Designing a nanobody against human RPUSD3

This site on the human mitochondrial mRNA pseudouridine synthase RPUSD3 mixes nonpolar side chains with acidic, basic and neutral polar ones, spread across helices, strands and loops. A binder has to cover the greasy patches while offering partners to the polar groups it takes out of water.

Target sequence: LGVRPVPEDAGFGTEARHQRQPRGSCQRSGPLGDQPFAGLLPKNLSREELVDALRAAVVDRKGPLVTLNKPQGLPVTGKPGELTLFSVLPELSQSLGLREQELQVVRASGKESSGLVLLSSCPQTASRLQKYFTHARRAQRPTATYCAVTDGIPAASEGKIQAALKLEHIDGVNLTVPVKAPSRKDILEGVKKTLSHFRVVATGSGCALVQLQPLTVFSSQLQVHMVLQLCPVLGDHMYSARVGTVLGQRFLLPAENNKPQRQVLDEALLRRLHLTPSQAAQLPLHLHLHRLLLPGTRARDTPVELLAPLPPYFSRTLQCLGLRLQ

Starting nanobody, 123 residues: EVQLVESGGGLVKPGGSLRLSCAASGFTFSNYAAAWFRQAPGKEREFVSAISWSGSTYYADSVKGRFTISRDNAKNSLYLQMNSLRAEDTAVYYCAATPGYETFYSSHEYDYWGQGTLVTVSS

This is the structural model for those sequences.
Amino acid sequence: LGVRPVPEDAGFGTEARHQRQPRGSCQRSGPLGDQPFAGLLPKNLSREELVDALRAAVVDRKGPLVTLNKPQGLPVTGKPGELTLFSVLPELSQSLGLREQELQVVRASGKESSGLVLLSSCPQTASRLQKYFTHARRAQRPTATYCAVTDGIPAASEGKIQAALKLEHIDGVNLTVPVKAPSRKDILEGVKKTLSHFRVVATGSGCALVQLQPLTVFSSQLQVHMVLQLCPVLGDHMYSARVGTVLGQRFLLPAENNKPQRQVLDEALLRRLHLTPSQAAQLPLHLHLHRLLLPGTRARDTPVELLAPLPPYFSRTLQCLGLRLQ
Amino acid sequence: EVQLVESGGGLVKPGGSLRLSCAASGFTFSNYAAAWFRQAPGKEREFVSAISWSGSTYYADSVKGRFTISRDNAKNSLYLQMNSLRAEDTAVYYCAATPGYETFYSSHEYDYWGQGTLVTVSS
Repeated sequence: LGVRPVPEDAGFGTEARHQRQPRGSCQRSGPLGDQPFAGLLPKNLSREELVDALRAAVVDRKGPLVTLNKPQGLPVTGKPGELTLFSVLPELSQSLGLREQELQVVRASGKESSGLVLLSSCPQTASRLQKYFTHARRAQRPTATYCAVTDGIPAASEGKIQAALKLEHIDGVNLTVPVKAPSRKDILEGVKKTLSHFRVVATGSGCALVQLQPLTVFSSQLQVHMVLQLCPVLGDHMYSARVGTVLGQRFLLPAENNKPQRQVLDEALLRRLHLTPSQAAQLPLHLHLHRLLLPGTRARDTPVELLAPLPPYFSRTLQCLGLRLQ
Repeated sequence: EVQLVESGGGLVKPGGSLRLSCAASGFTFSNYAAAWFRQAPGKEREFVSAISWSGSTYYADSVKGRFTISRDNAKNSLYLQMNSLRAEDTAVYYCAATPGYETFYSSHEYDYWGQGTLVTVSS
């Protein structure tokens, strides 16, 4: 049999990750003890500490554009007085030497995900890029690529996930719920058709490293899309309980009967990750906005690629599971 | 037919107050996030304030402490109370809505828009 080529990314970018990495399984860290998730924001973070963390998280500066690698768990917006990305933009702007120029959020990953945030100090540039992203989304042309680790391996190595989604308030919690065959009334009540493309990059230990490209915007759509593939994202403590297992076969449980609960991983996976059940209940979401395509500065220019490195906890998980991002 | 209709704009002196309203019809407003944007002559449309479907509020730095966004889902209405108005607040103010619970700072993420109401702040 011939050697088959490296699988082609359907609209996904590839990064040749040059590496001189140590070989081997993941190891327990001596000084970390019960803290295996490096790279997370500390609890009780002060405003000044958040600004310092964000300044250290800058991965690119190009003209008016500032690109961040946002830590998991940092909200973009919130209540007045709450520490959020938006709340500290003036201090971040000053820290970066932009004086009276206001940084605007052009594109951001959500609270639970990590990865690229694109900011601009120029309103005209921000508006142009926002229009670009909207036009690309409406043309179903992907510009954003997330990396995820899933509990379970999708049946197909690539595909599209289409789902009509609605936001529902169930037992005091706001949840994203799939809707079968939505009517026109459903659409007017806020049901939105969503679409993402996925590609399995690697598999190991019953898990997959998956690239996800959303072509729509809706709350928690990528998490729910992976639940619909019976392969919840690792660290998904909102939707993973919708996947049940009977006699080794996975199936979907009704969303209304399966409230959020901490994700439960089987014993073999816990051992492979070197996690206790208590630590697994604190597992961060393994969903990372890794790559963005931007238009060139002129119409003839090739698109510009922005990359955010995987967080340390994400890389640790890949090492423990024997997964590699090409 | 989906409609958002703004009202309450007008001429006001610096330091004065205005209250903007936005009446929503043709969709289930309570399932939508809503926002106010504004556009001054010759400038790009900019974010002013947003309110989630559950009532969490967000403000641009330039209006914090002076403007208050609110909603009344029983009346399918969105409001913006504007106090301590400044000349720089002069703009056409637009109401916008999008399904789901998340608010957005980018105008391009909102599906429905009103026609706008003019606010002029001058002595």

All structures and effects on binding described here come from calculation, with no experimental measurement. Residues are numbered sequentially along each chain, rather than by an antibody scheme. Each round mutates the incumbent, the best design so far, in its binding loops (CDR1 to CDR3) or its framework.

1. Problem: The starting nanobody has no reliably modelled position on the target, so its Ser107 has no assignable contacts. What does S107P, in CDR3, do? Solution: Predicted affinity is far higher, and this design becomes the incumbent. Pro107 only grazes target Gln130, which hardly explains the gain. Proline restricts the backbone and may steady the loop in this sequence.

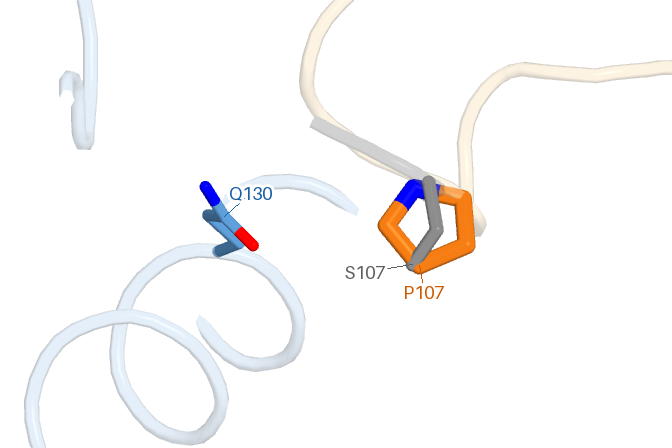
S107P beside target Gln130, with the old side chain gray, the new one orange and target residues blue, as in every close-up. The close-ups each come from a single predicted structure, whose polar contacts are dashed; a bond that most other predictions lack is treated as absent in the text.

2. Problem: In CDR3, Thr103 brushes target Val217, Pro107 grazes target Gln130, and Tyr110 has no lasting contact. How do T103D, P107S and Y110F fare? Solution: The set is computed to be slightly unfavorable and is dropped. Asp103 skims target Val76, Thr77, Gly110 and Lys111, while Ser107 and Phe110 have no steady partners. Binder Tyr105 yields its packing on target Val105 to binder Phe104, and binder Asp111 loses its salt bridge to target Lys192, a possible source of the cost.

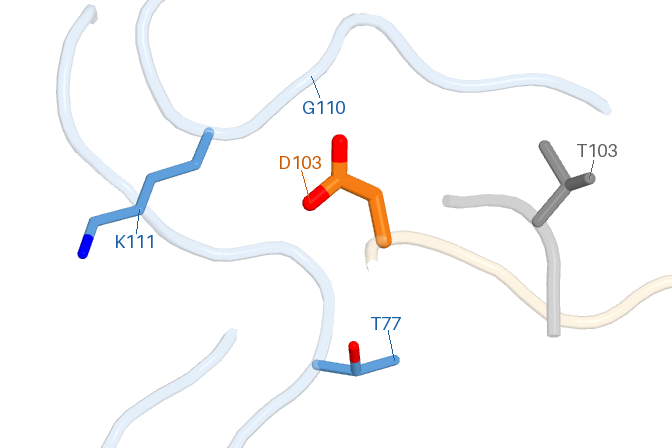
T103D, with the binders superimposed, near target Thr77, Gly110 and Lys111.

3. Problem: Trp53 in CDR2 lies against target Leu167, Glu168 and Asn174. What if W53Y accompanies T103D and P107S? Solution: Predicted affinity is far lower, so the incumbent stays. No dependable binding position emerges. The smaller ring may cover this strand patch less well, but its effect cannot be separated from the CDR3 mutations.

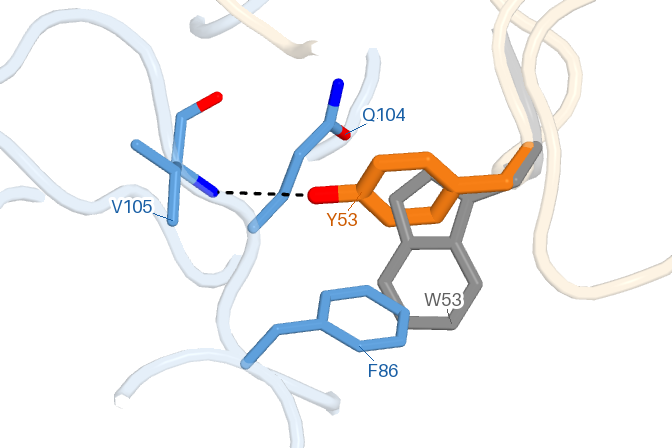
W53Y, with the binders superimposed, and target Phe86, Gln104 and Val105.

4. Problem: Tyr58 in CDR2 rests against target Thr77 and hydrogen-bonds to it. What follows from Y58F, again with T103D and P107S? Solution: This combination is computed to be strongly unfavorable and is discarded. The binder cannot be placed with confidence. Phenylalanine lacks tyrosine's hydroxyl, but the accompanying mutations could equally be responsible.

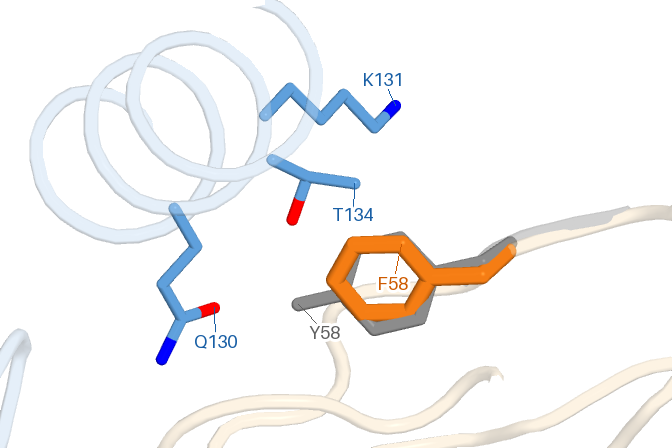
Y58F, with the binders superimposed, and target Gln130, Lys131 and Thr134.

5. Problem: Ser54 in CDR2 lightly touches target Asn174. Framework Asp61 contacts target Pro90 and Glu102, making a backbone hydrogen bond to the latter despite their like charges. What do S54E and D61R do? Solution: Predicted affinity is essentially unchanged, and neither is kept. Glu54 hydrogen-bonds to target His169 and Asn174, while Arg61 removes the like-charge pairing and forms a salt bridge with target Glu100. Other hydrogen bonds appear, but binder Gly100 loses its backbone bond to target Ser219. The contacts do not explain the lack of gain.

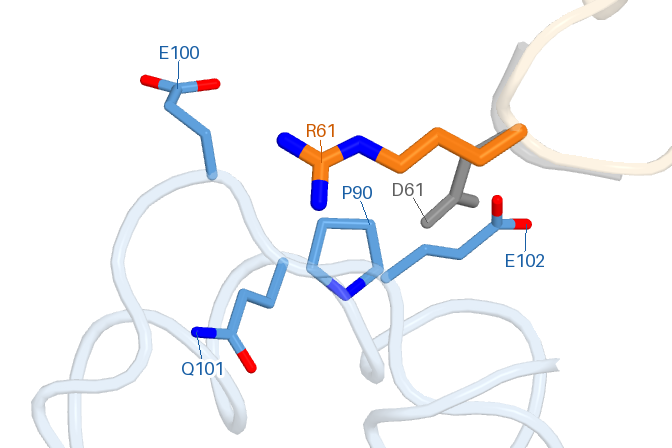
D61R near target Pro90, Glu100, Gln101 and Glu102.

6. Problem: His108 in CDR3 sits against target Gln130, Lys131 and Thr134, with a backbone hydrogen bond to target Arg138. How does H108F compare? Solution: The mutation is computed to be favorable and joins Pro107 in the incumbent. Phe108 keeps the same contacts. Its ring probably suits the nonpolar parts of these helix side chains and is easier to remove from water.

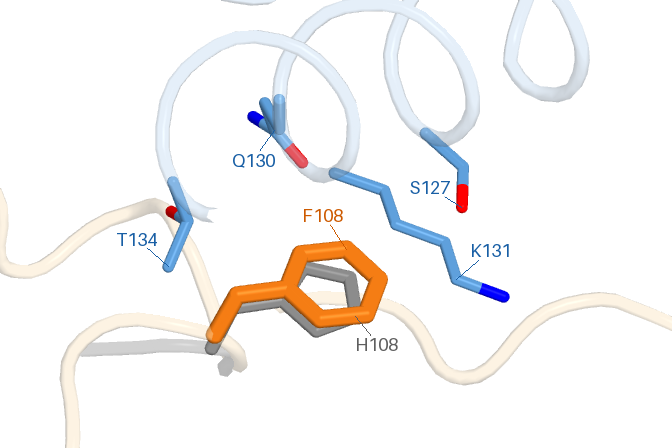
H108F beside target Ser127, Gln130, Lys131 and Thr134.

7. Problem: Binder Thr103 still brushes target Val217, and binder Phe108 covers the helix. What happens with T103D and F108H? Solution: Predicted affinity is much lower, and the incumbent holds. No reliable binding position remains. Only Asp103 distinguishes this design from the round 1 incumbent, so aspartate appears disruptive in this background, beyond the cost of losing phenylalanine.

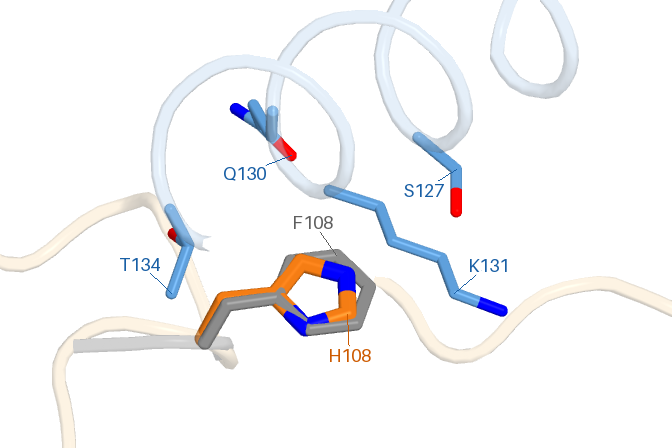
F108H beside target Ser127, Gln130, Lys131 and Thr134.

8. Problem: In CDR3, Tyr101 skims target Leu167 and Ser219, and Ser106 leans on target Gln130. Binder Asp61 and Thr103 sit as before. What comes of D61K, Y101L, T103D and S106D? Solution: The set is computed to be roughly neutral and is not adopted. Lys61 and Asp106 retain their predecessors' packing, Leu101 grazes target Val217, and Asp103 grazes target Ala108. Position 61 sheds both its repulsion and its backbone bond with target Glu102, and binder Glu109 gains packing on target Val217. Gains and losses may cancel.

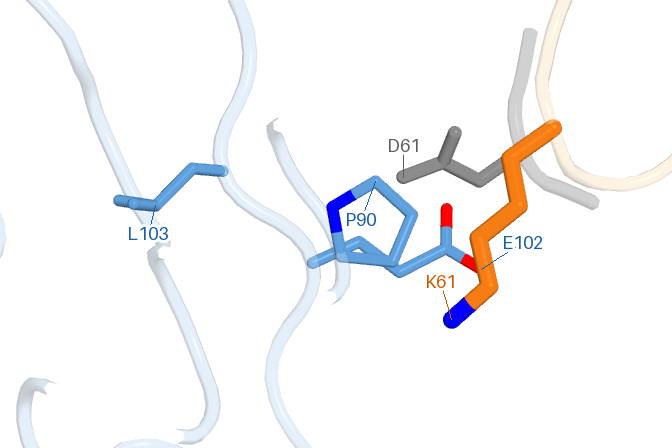
D61K near target Pro90, Glu102 and Leu103.

9. Problem: Binder Thr103 and Pro107 touch the target only lightly, whereas Phe108 lies against its helix. How do T103L, P107S and F108H turn out? Solution: They leave predicted affinity far lower and are rejected. The binder has no trustworthy placement. This is simply the starting sequence with Leu103, so leucine apparently cannot stand in for the proline and phenylalanine.

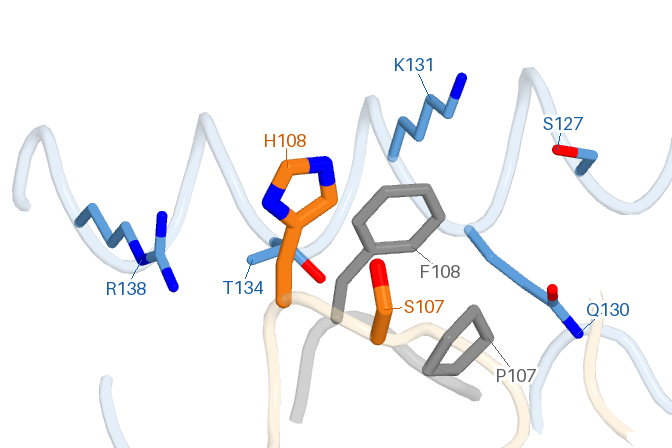
F108H and P107S near target Gln130, Lys131, Thr134 and Arg138.

10. Problem: Binder Ser106 leans on target Gln130, which Pro107 just reaches. What is the effect of S106D with P107S? Solution: Predicted affinity stays level, and the incumbent remains. Asp106 keeps that packing, and Ser107 has no stable contact. Among other shifts, binder Trp53 trades packing on target Leu167 and Glu168 for hydrogen bonds to target His169 and Asn174. Proline thus seems dispensable when the binder has Asp106 and Phe108.

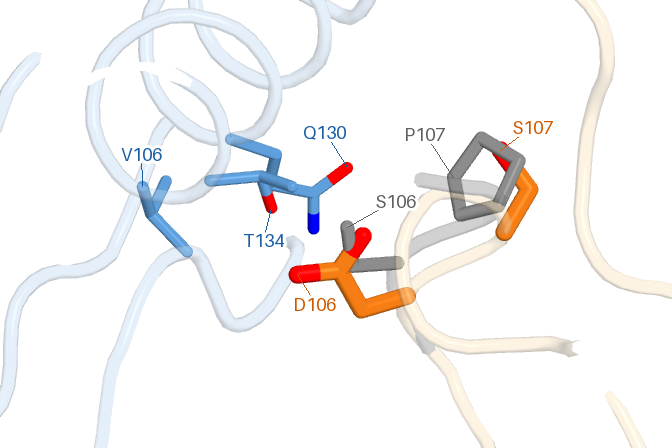
S106D and P107S near target Val106, Gln130 and Thr134.

11. Problem: Asn31 in CDR1 contacts target Glu189 and hydrogen-bonds to its backbone. What if N31R comes with T103E, S106D and F108H, at the CDR3 positions facing target Val217 and the helix? Solution: The computed effect is about neutral, so nothing is carried forward. The binder sits differently, however. Arg31 forms a salt bridge with target Glu102, Glu103 with target Arg137, and Asp106 with target Lys192, while His108 moves to target Gly190, Lys192 and Phe218. These interactions seem to replace the old ones without bettering them.

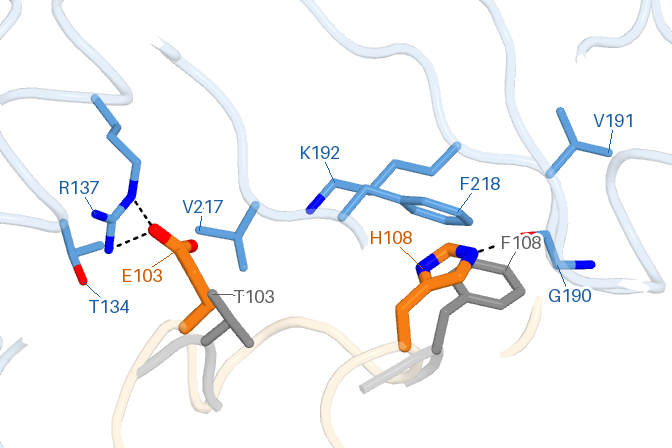
F108H and T103E, with the binders superimposed, near target Arg137, Gly190, Lys192, Val217 and Phe218.

12. Problem: Binder Asn31 adjoins target Glu189, and binder Asp61 lies near target Glu102. With CDR3 starting as before, what do N31R, D61R, T103E and F108H give? Solution: Predicted affinity is higher, and all of them enter the incumbent. Arg31 forms a salt bridge with target Glu168, hydrogen-bonds to the backbone of target Leu167 and still contacts target Glu189. Arg61 rests on target Pro90 and Glu102, His108 keeps the helix contacts, and Glu103 has no steady partner. Binder Glu102 gains a hydrogen bond to target Ser219. Better charge matching is a plausible reason, though no single mutation can take the credit.

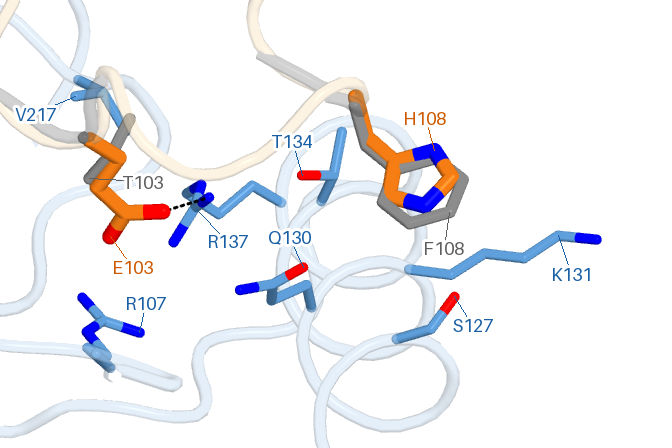
F108H and T103E near target Gln130, Lys131, Thr134, Arg137 and Val217.

13. Problem: Binder Ser54 hydrogen-bonds to target Asn174, binder Glu102 does so to target Ser219, and binder Ser106 contacts target Gln130. How do S54T, E102D and S106D fare? Solution: Predicted affinity is probably lower, and the incumbent stands. Thr54 lies against target His169 without the old hydrogen bond, while the aspartates preserve their positions' contacts. Binder Pro99 also leaves target Lys192, and binder His108 loses its backbone bond to target Arg138. Any of these losses could contribute.

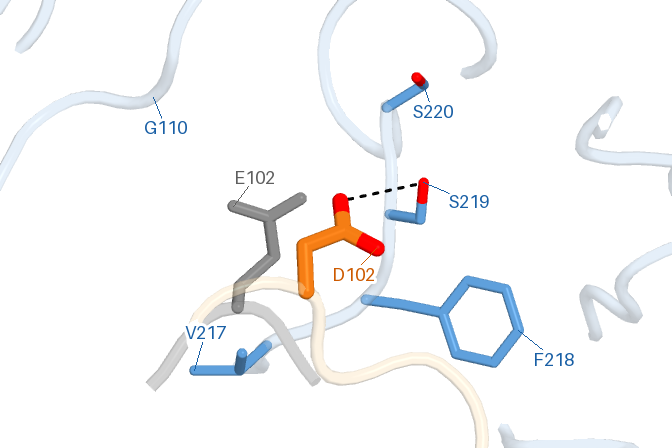
E102D near target Gly110, Val217, Phe218, Ser219 and Ser220.

14. Problem: Pro99 in CDR3 nestles against target Gly190 and Lys192. What does P99E do? Solution: It is computed to be strongly unfavorable and is not kept. Glu99 touches the same residues but forms no salt bridge with the lysine. Despite new contacts elsewhere, binder Phe27 and Tyr32 lose their packing on target Leu188, as does binder Trp53 on target Asn174. Proline may hold a CDR3 shape that lets the other loops settle.

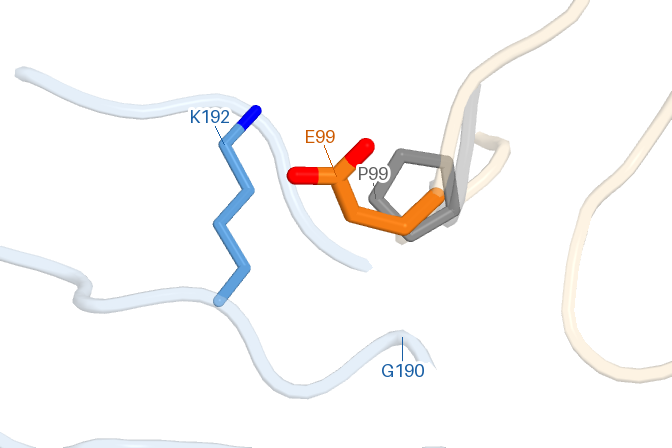
P99E beside target Gly190 and Lys192.

The best design is the incumbent from round 12. It carries N31R, D61R, T103E and S107P, with a confidently modelled interface and far higher predicted affinity than the start.

Final sequence: EVQLVESGGGLVKPGGSLRLSCAASGFTFSRYAAAWFRQAPGKEREFVSAISWSGSTYYARSVKGRFTISRDNAKNSLYLQMNSLRAEDTAVYYCAATPGYEEFYSPHEYDYWGQGTLVTVSS

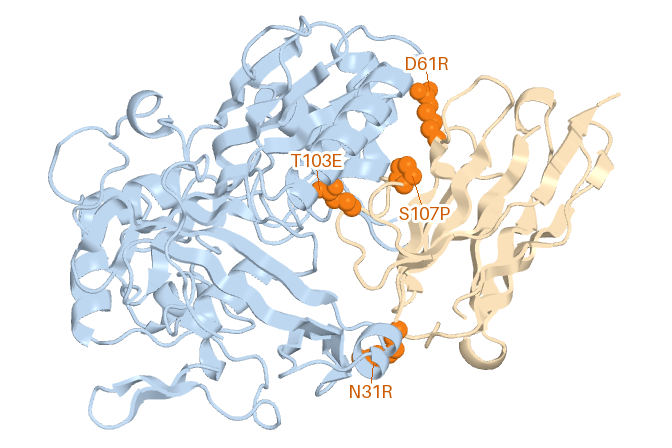
The final complex, with the target pale blue, the binder pale orange and side chains that differ from the start as orange spheres.

The predictions favor a binder whose aromatic rings carry much of the packing: Phe27 and Tyr32 on target Leu188, Trp53 on target Leu167 to His169, Tyr58 and Phe104 on target Thr77, and Tyr105 on target Val105 to Arg107. A ring at binder position 108 covers the helix. Phenylalanine is favored there in the direct comparison, although the best design has histidine.

They also favor arginines at binder positions 31 and 61, near target glutamates, as part of a combination that includes Glu103. Polar support comes from binder Ser54, Glu102 and Glu109, which meet target Asn174, Ser219 and Arg137 respectively. Proline is preferred at binder position 99 and, depending on the surrounding sequence, at 107.

The clearest thing to avoid is glutamate at binder position 99, despite the nearby lysine. Aspartate at 103 never features in a predicted gain, and extra hydrogen bonds or salt bridges do not by themselves ensure higher predicted affinity.